# Substitutions in a minibinder against a cyclophilin-like protein

The surface covered by this binder combined strands and loops of a cyclophilin-like domain-containing protein from Pseudomonadota. It presented several acidic side chains, a group of aromatic residues including a loop tryptophan, and a few positive charges.

Target sequence: MKIRLTLGEQVIFASLEDTPSGRDFLSLLPMTLMLEDYNTTEKICDLPRHLSSDKAPKGYAPSAGDITYYAPWGNIAIFYRNFEYSSGLIKLGQIEDNLEGLALTGRIKMQVEAL

Starting binder, 94 residues: GEEGEEMTEEEEREFERAFSRVASLVDEVKRLIRGGASEEELEAAVRRLAEAVEEALRRFREWPYREVKIALQRMVGQVERLARLAEEAVEARQ

The two are predicted to dock like this:
């Protein structure tokens, strides 16, 4: 399931996994996310509701480029660096382009659209 | 799976209860922010969240489990973040 991420003038592409959580996130699109830094590894933004966690693994270790959902807080987390195993973290998909626009310090406005 | 330190079932239940309590309070603060709650309501909700996180820190910070340490760090980060967002919401009305 393909999506488009727009950060200012930069357009990057990603794919969502065909899972209950990924389909649930797709159902919220289009969205504008106001991303902020967390832990120098990821950008986060709250979602307007919790996503389905049906059949999701207990957790996993994210790689740079992963689009994820942290179920306990109900936020999207987009990683631009690797991070260690996190219980409650669900992979939604991954970015297929370079990550430079996401690594910028500060709040970033990002449009997310289904293709 | 990683080999190494694992919580017992009893430890898992205890931590999950505390974590679930914090998660509920996180949801409450976010709901109040979105709903335009009063400054007093927001301050009280952030205080309840901060108190629950302090309690979790007192109980679990010496536990030797990596996933517990990461979760506690995320709790602290959420208190700081939600306190800031609550202040911003009040300031936007003024």
């Amino acid at each position: 399931m393909k999506i488009r991420l727009t950060l200012g003038e930069q357009v990057i592409f990603a794919s969502l996994e065909d899972t209950p959580s990924g389909r649930d996130f797709l159902s919220l699109l289009p969205m504008t996310l106001m991303l902020e830094d967390y832990n120098t590894t990821e950008k986060i933004c709250d979602l307007p509701r919790h996503l389905s966690s049906d059949k999701a693994p207990k957790g996993y270790a994210p790689s740079a480029g992963d689009i994820t959902y942290y179920a306990p807080w109900g936020n999207i987390a987009i990683f631009y660096r690797n991070f260690e195993y996190s219980s409650g973290l669900i992979k939604l998909g991954q970015i297929e382009d370079n990550l430079e626009g996401l690594a910028l310090t500060g709040r970033i406005k990002m449009q997310v659209e289904a293709l | 799976g990683e080999e190494g330190e694992e919580m017992t079932e009893e430890e898992e239940r205890e931590f999950e209860r505390a974590f679930s309590r914090v998660a509920s309070l996180v949801d409450e603060v976010k709901r109040l922010i979105r709903g335009g709650a009063s400054e007093e309501e927001l301050e009280a909700a952030v205080r309840r969240l901060a108190e629950a996180v302090e309690e979790a820190l007192r109980r679990f910070r010496e536990w030797p489990y990596r996933e517990v340490k990461i979760a506690l760090q995320r709790m602290v980060g959420q208190v700081e973040r939600l306190a800031r967002l609550a202040e911003e919401a009040v300031e936007a009305r003024q």

All structures and outcomes here were computed, and none was checked by experiment.

In the starting model, binder helix 1 lay against target P72 and W73 and reached D46, H50 and K58. Helix 3 also met W73, and its charged side chains paired with target E36, D46, E84 and R107. Each step was compared with the parent sequence, meaning the best design up to that point.

## Step 1: R to A at position 66

Changing R to A at position 66 was predicted to make binding worse. This helix 3 arginine had formed a salt bridge with target E84, whereas alanine made no lasting contact. Binder I70 gained packing against target F83 and binder R81 lost its packing against target E36, but the missing charge pair was the likeliest cause.

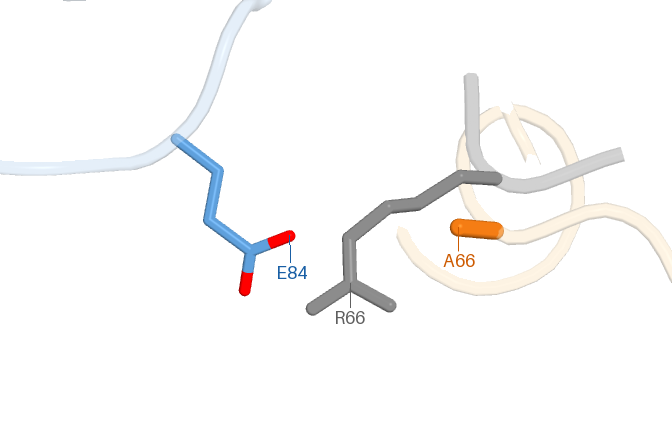
R to A at binder position 66 near target E84, with the old side chain gray, the new one orange and the target blue. Throughout, dashed lines are the polar contacts of just the one model drawn; the text counts only contacts that most of the models share.

## Step 2: I to N at position 70

The substitution of I to N at position 70 was computed to be unfavorable. Isoleucine on helix 3 had rested against target E84, while asparagine only grazed E84 and Y85. Binder R74 also lost its hydrogen bond to target S86. A branched hydrocarbon probably fitted this loop better than a polar amide.

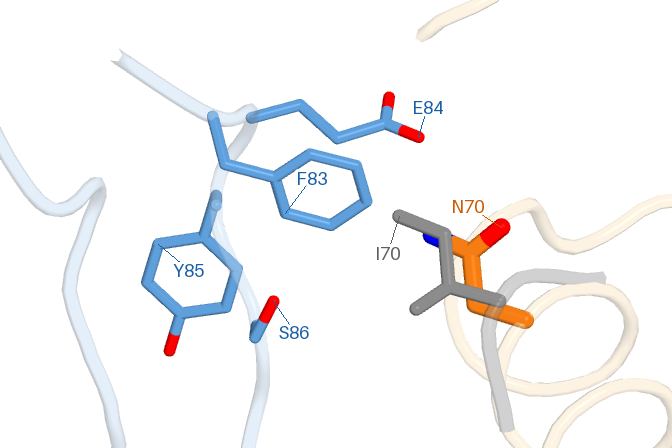
I to N at binder position 70, with target F83, E84, Y85 and S86.

## Step 3: E to D at position 12 and R to Y at position 81

With E to D at position 12 and R to Y at position 81, the design was predicted to bind worse. The shorter acid on helix 1 lost the salt bridge to target K58. On helix 3, tyrosine still lay against target E36 and I44 and added packing and a backbone hydrogen bond at D46, but it could not replace arginine's salt bridges to the two acids. New contacts from binder R34 to target D46, L47 and P48 apparently did not compensate. Neither substitution was tested alone.

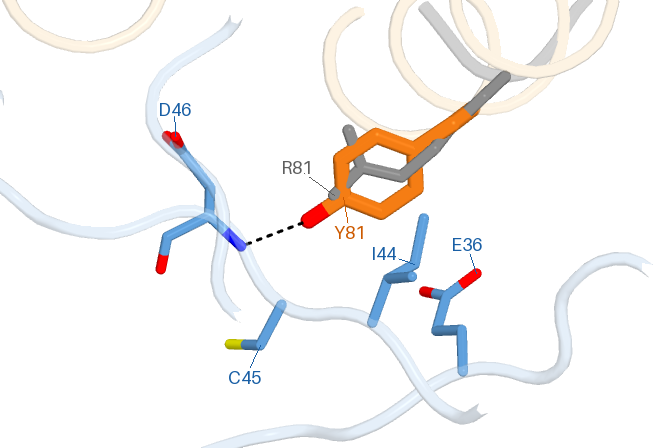
R to Y at binder position 81, with target E36, I44, C45 and D46.

## Step 4: Q to I at position 73 and R to A at position 81

Combining Q to I at position 73 with R to A at position 81 was computed to be strongly unfavorable. The binder could no longer be placed reliably on the target. Binder Q73 had only brushed target Y38, while R81 had bridged target E36 and D46. That made the arginine the more plausible loss, although this pair could not establish it.

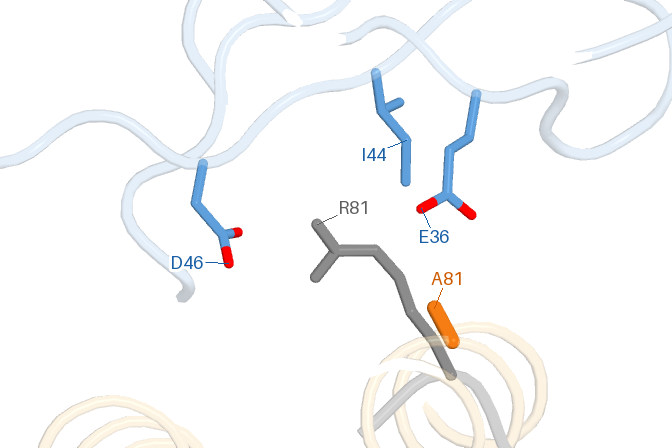
R to A at binder position 81, with target E36, I44 and D46.

## Step 5: E to F at position 88

Predicted binding became far worse with E to F at position 88. Glutamate, late in helix 3, had paired with target R107, and the uncharged ring found no stable partner. Among other shifts, binder R74 traded its hydrogen bond to target S86 for a backbone hydrogen bond with Y38, and binder R81 came off target I44. Losing the charge pair may have disturbed how the helix sat.

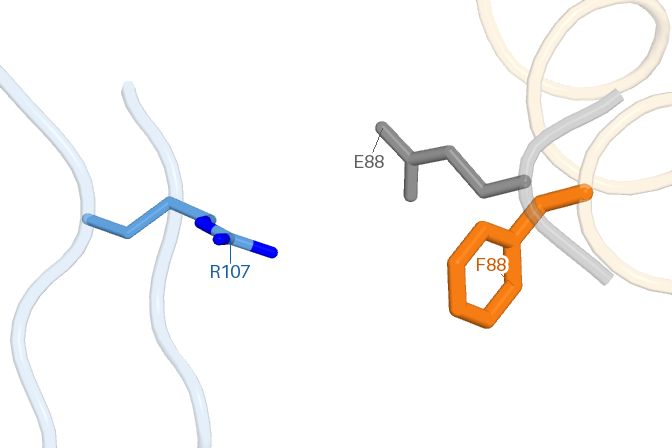
E to F at binder position 88, with target R107.

## Step 6: V to A at position 26

The variant with V to A at position 26 was predicted to bind worse. Valine was among the helix 1 residues nestled against target W73, and alanine did not hold that contact. The smaller side chain probably left part of the indole ring less well covered.

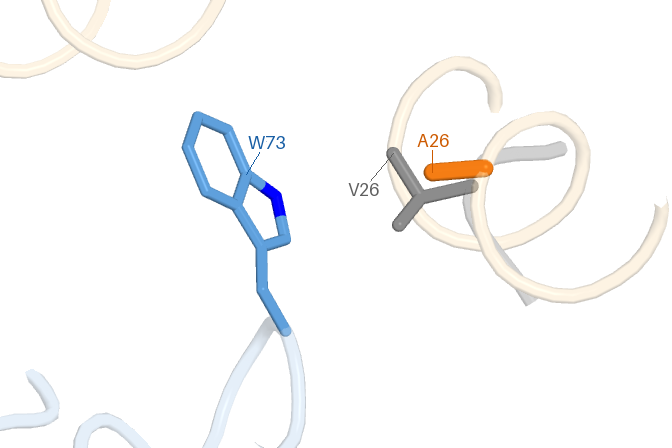
V to A at binder position 26, with target W73.

## Step 7: R to K at position 84

Exchanging R to K at position 84 was computed to be unfavorable. On helix 3, lysine lost arginine's salt bridge to target E36 yet stayed near the positive charge of target R107. It seemingly kept the repulsion without the attraction, perhaps because it lacks the reach of arginine's broad guanidinium group.

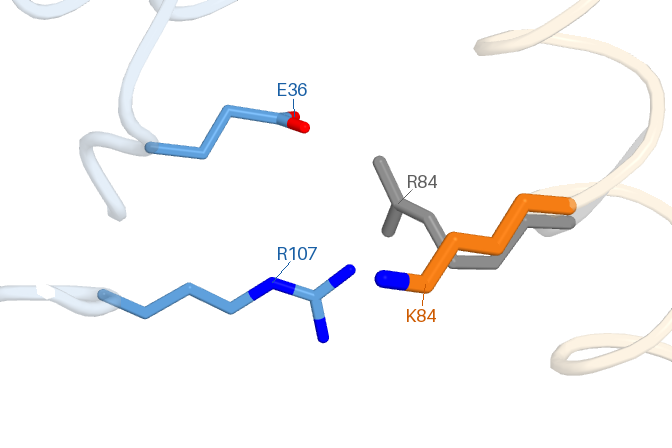
R to K at binder position 84, with target E36 and R107.

## Step 8: E to Y at position 88

With E to Y at position 88, the binder was predicted to bind far worse. No dependable arrangement of the complex emerged, so the tyrosine's contacts could not be read. Like phenylalanine, it removed the acid facing target R107, which suggested a shared cause. The starting design remained the parent sequence.

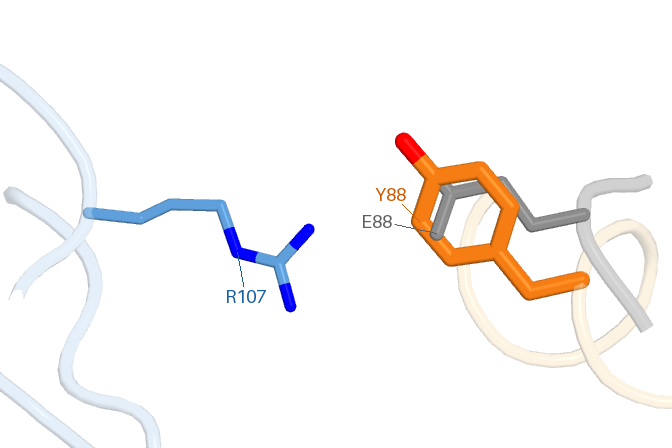
E to Y at binder position 88, with target R107.

## Step 9: E to D at position 12 and V to L at position 79

Together, E to D at position 12 and V to L at position 79 were computed to be favorable, and both entered the parent sequence. The contacts did not explain the gain. Aspartate gave up the salt bridge to target K58, and neither side chain at position 79 consistently touched the target. Leucine might have improved the packing or helicity of helix 3, but its contribution was not isolated.

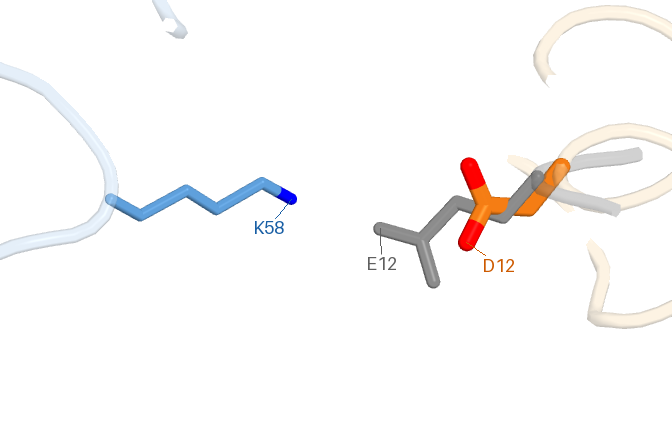
E to D at binder position 12, with target K58.

## Step 10: Q to E at position 78

The design with Q to E at position 78 was predicted to bind better and became the parent sequence. Glutamate kept the contact that this helix 3 glutamine had made with target W73, while bringing a negative charge close to target D46. That would ordinarily be a penalty, so the reason was unclear. Binder K30 and R81, both partners of D46, may have offset the added charge.

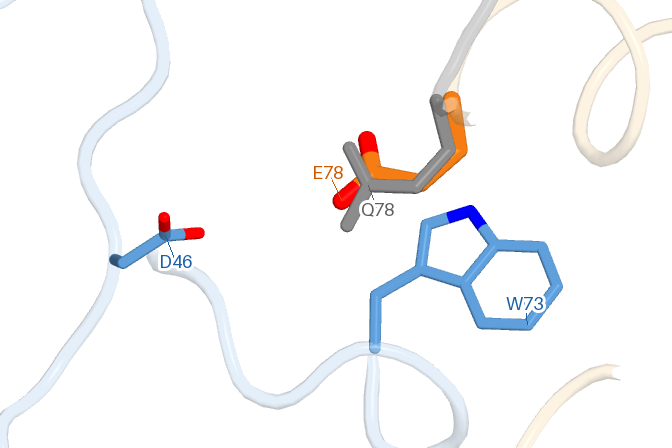
Q to E at binder position 78, with target D46 and W73.

## Step 11: R to N at position 66 and R to V at position 74

A large drop in predicted binding followed R to N at position 66 and R to V at position 74. The variant had no trustworthy docked position. In the parent sequence, R66 had paired with target E84, and R74 had lain against target Y70 and hydrogen-bonded to S86. Two short, neutral side chains presumably could not maintain those links, though their separate effects were unknown.

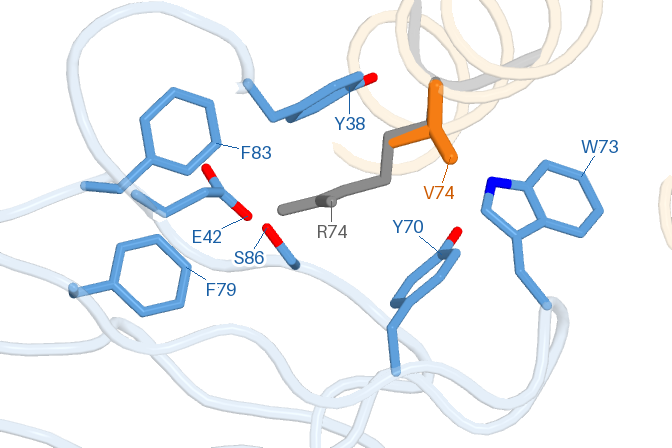
R to V at binder position 74, overlaid on the earlier design's pose, with target residues including Y38, E42, Y70 and S86.

## Step 12: F to L at position 19

The change of F to L at position 19 was computed to be favorable and was carried forward. From helix 1, leucine covered target P72 and W73 as phenylalanine had. Elsewhere, binder D12 formed a salt bridge with target K58, and binder R74 gained contact with target Y38. The smaller hydrophobic residue may have let both helices settle more comfortably.

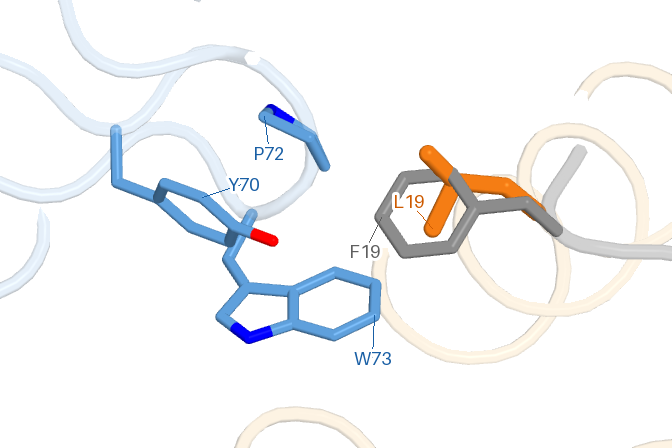
F to L at binder position 19, with target Y70, P72 and W73.

## Step 13: E to Y at position 78

Binding was predicted to worsen with E to Y at position 78, so glutamate stayed. Tyrosine still touched target W73 and replaced the like-charge approach to D46 with a hydrogen bond, which on its face looked helpful. Binder R74, however, lost its packing against target Y38. The bulky ring may have nudged helix 3, but the local contacts alone did not account for the result.

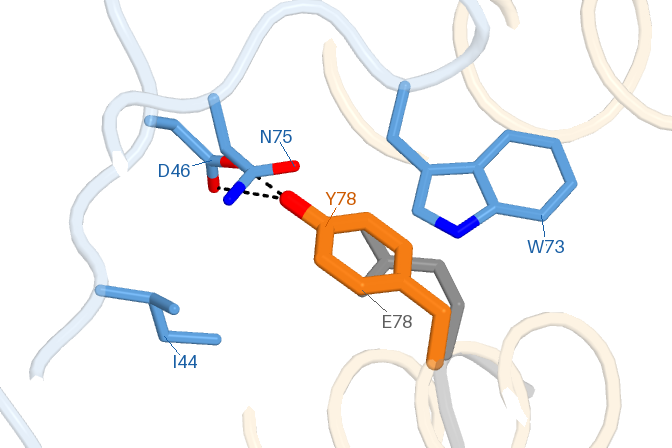
E to Y at binder position 78, with target I44, D46, W73 and N75.

## Step 14: G to D at position 4 and E to D at position 16

Introducing G to D at position 4 and E to D at position 16 left predicted binding about the same, and neither was kept. Position 4 lay in the N-terminal loop and position 16 in helix 1. Neither had a persistent target contact before or after, consistent with the neutral result.

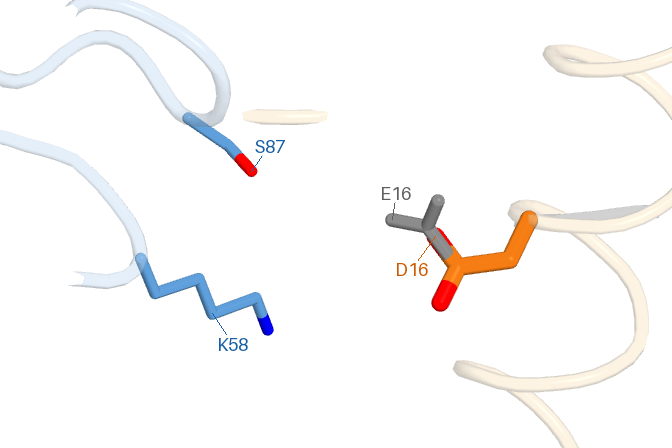
E to D at binder position 16, with target K58 and S87.

## Step 15: R to V at position 81

On its own, R to V at position 81 was computed to be highly unfavorable, and the complex could not be modelled with confidence. Arginine had packed against target E36 and I44 while forming salt bridges to E36 and D46. Valine offered neither that length nor that charge. The milder loss in the tyrosine variant hinted that packing could partly stand in, although that variant had a different background.

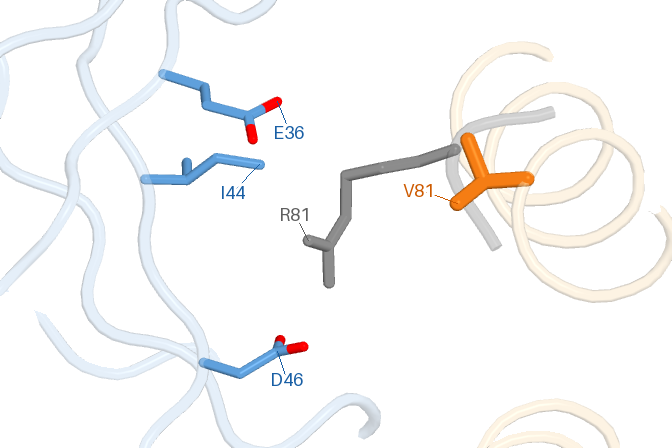
R to V at binder position 81, with target E36, I44 and D46.

## Step 16: E to G at position 2

The substitution of E to G at position 2 was computed to be essentially neutral and was not retained. This loop position did not engage the target with either residue, so there was probably little to lose.

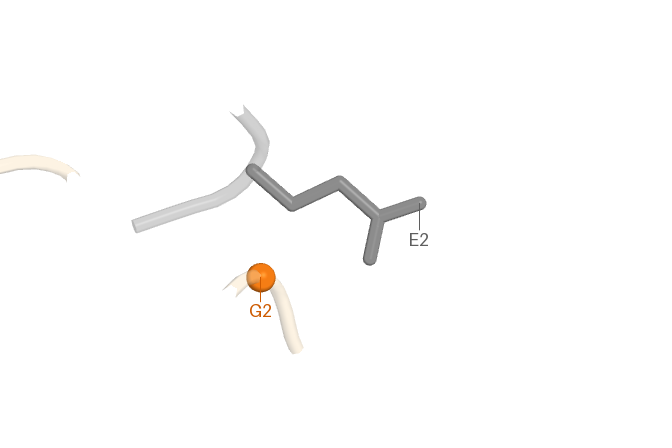
E to G at binder position 2, with no target residue near enough to be drawn.

## The final design and what the target favored

The best design overall came from step 12 and was predicted to bind far better than the start, with a confidently modelled interface. It carried E to D at position 12, F to L at position 19, Q to E at position 78 and V to L at position 79.

Final binder: GEEGEEMTEEEDREFERALSRVASLVDEVKRLIRGGASEEELEAAVRRLAEAVEEALRRFREWPYREVKIALQRMVGELERLARLAEEAVEARQ

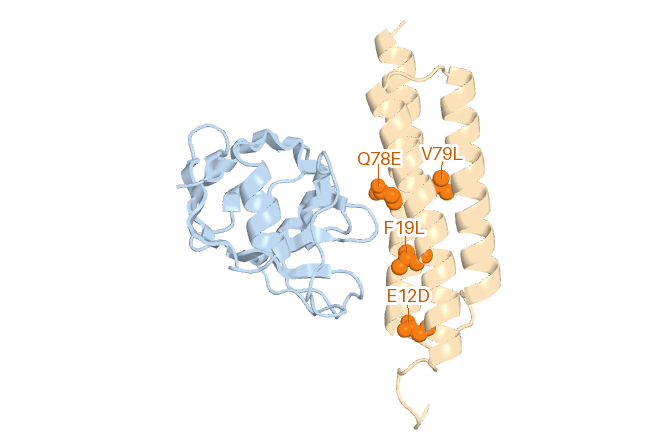
The final complex, with the target pale blue, the binder pale orange and side chains that differ from the start as orange spheres.

The predictions favored a snug, largely hydrophobic cover for target W73, supplied by binder L19, V22, A23, V26 and M75, with E78 alongside. Fit seemed to matter more than bulk: leucine beat phenylalanine at position 19, valine beat alanine at 26, and glutamate beat both glutamine and tyrosine at 78.

Along helix 3, they favored long side chains of complementary charge: R81 for target E36 and D46, R84 for target E36, R66 for target E84, and E88 for target R107. Binder I70 supplied hydrophobic packing against target F83 and E84. Binder R74, changed only as part of a pair, ended up against target Y38 and Y70 with a salt bridge to E42.

The predictions argued most strongly against a short, neutral residue at binder position 81, an aromatic ring at 88, and removing the arginines at 66 and 74 together. Even keeping the charge with lysine at 84 was computed to be unfavorable.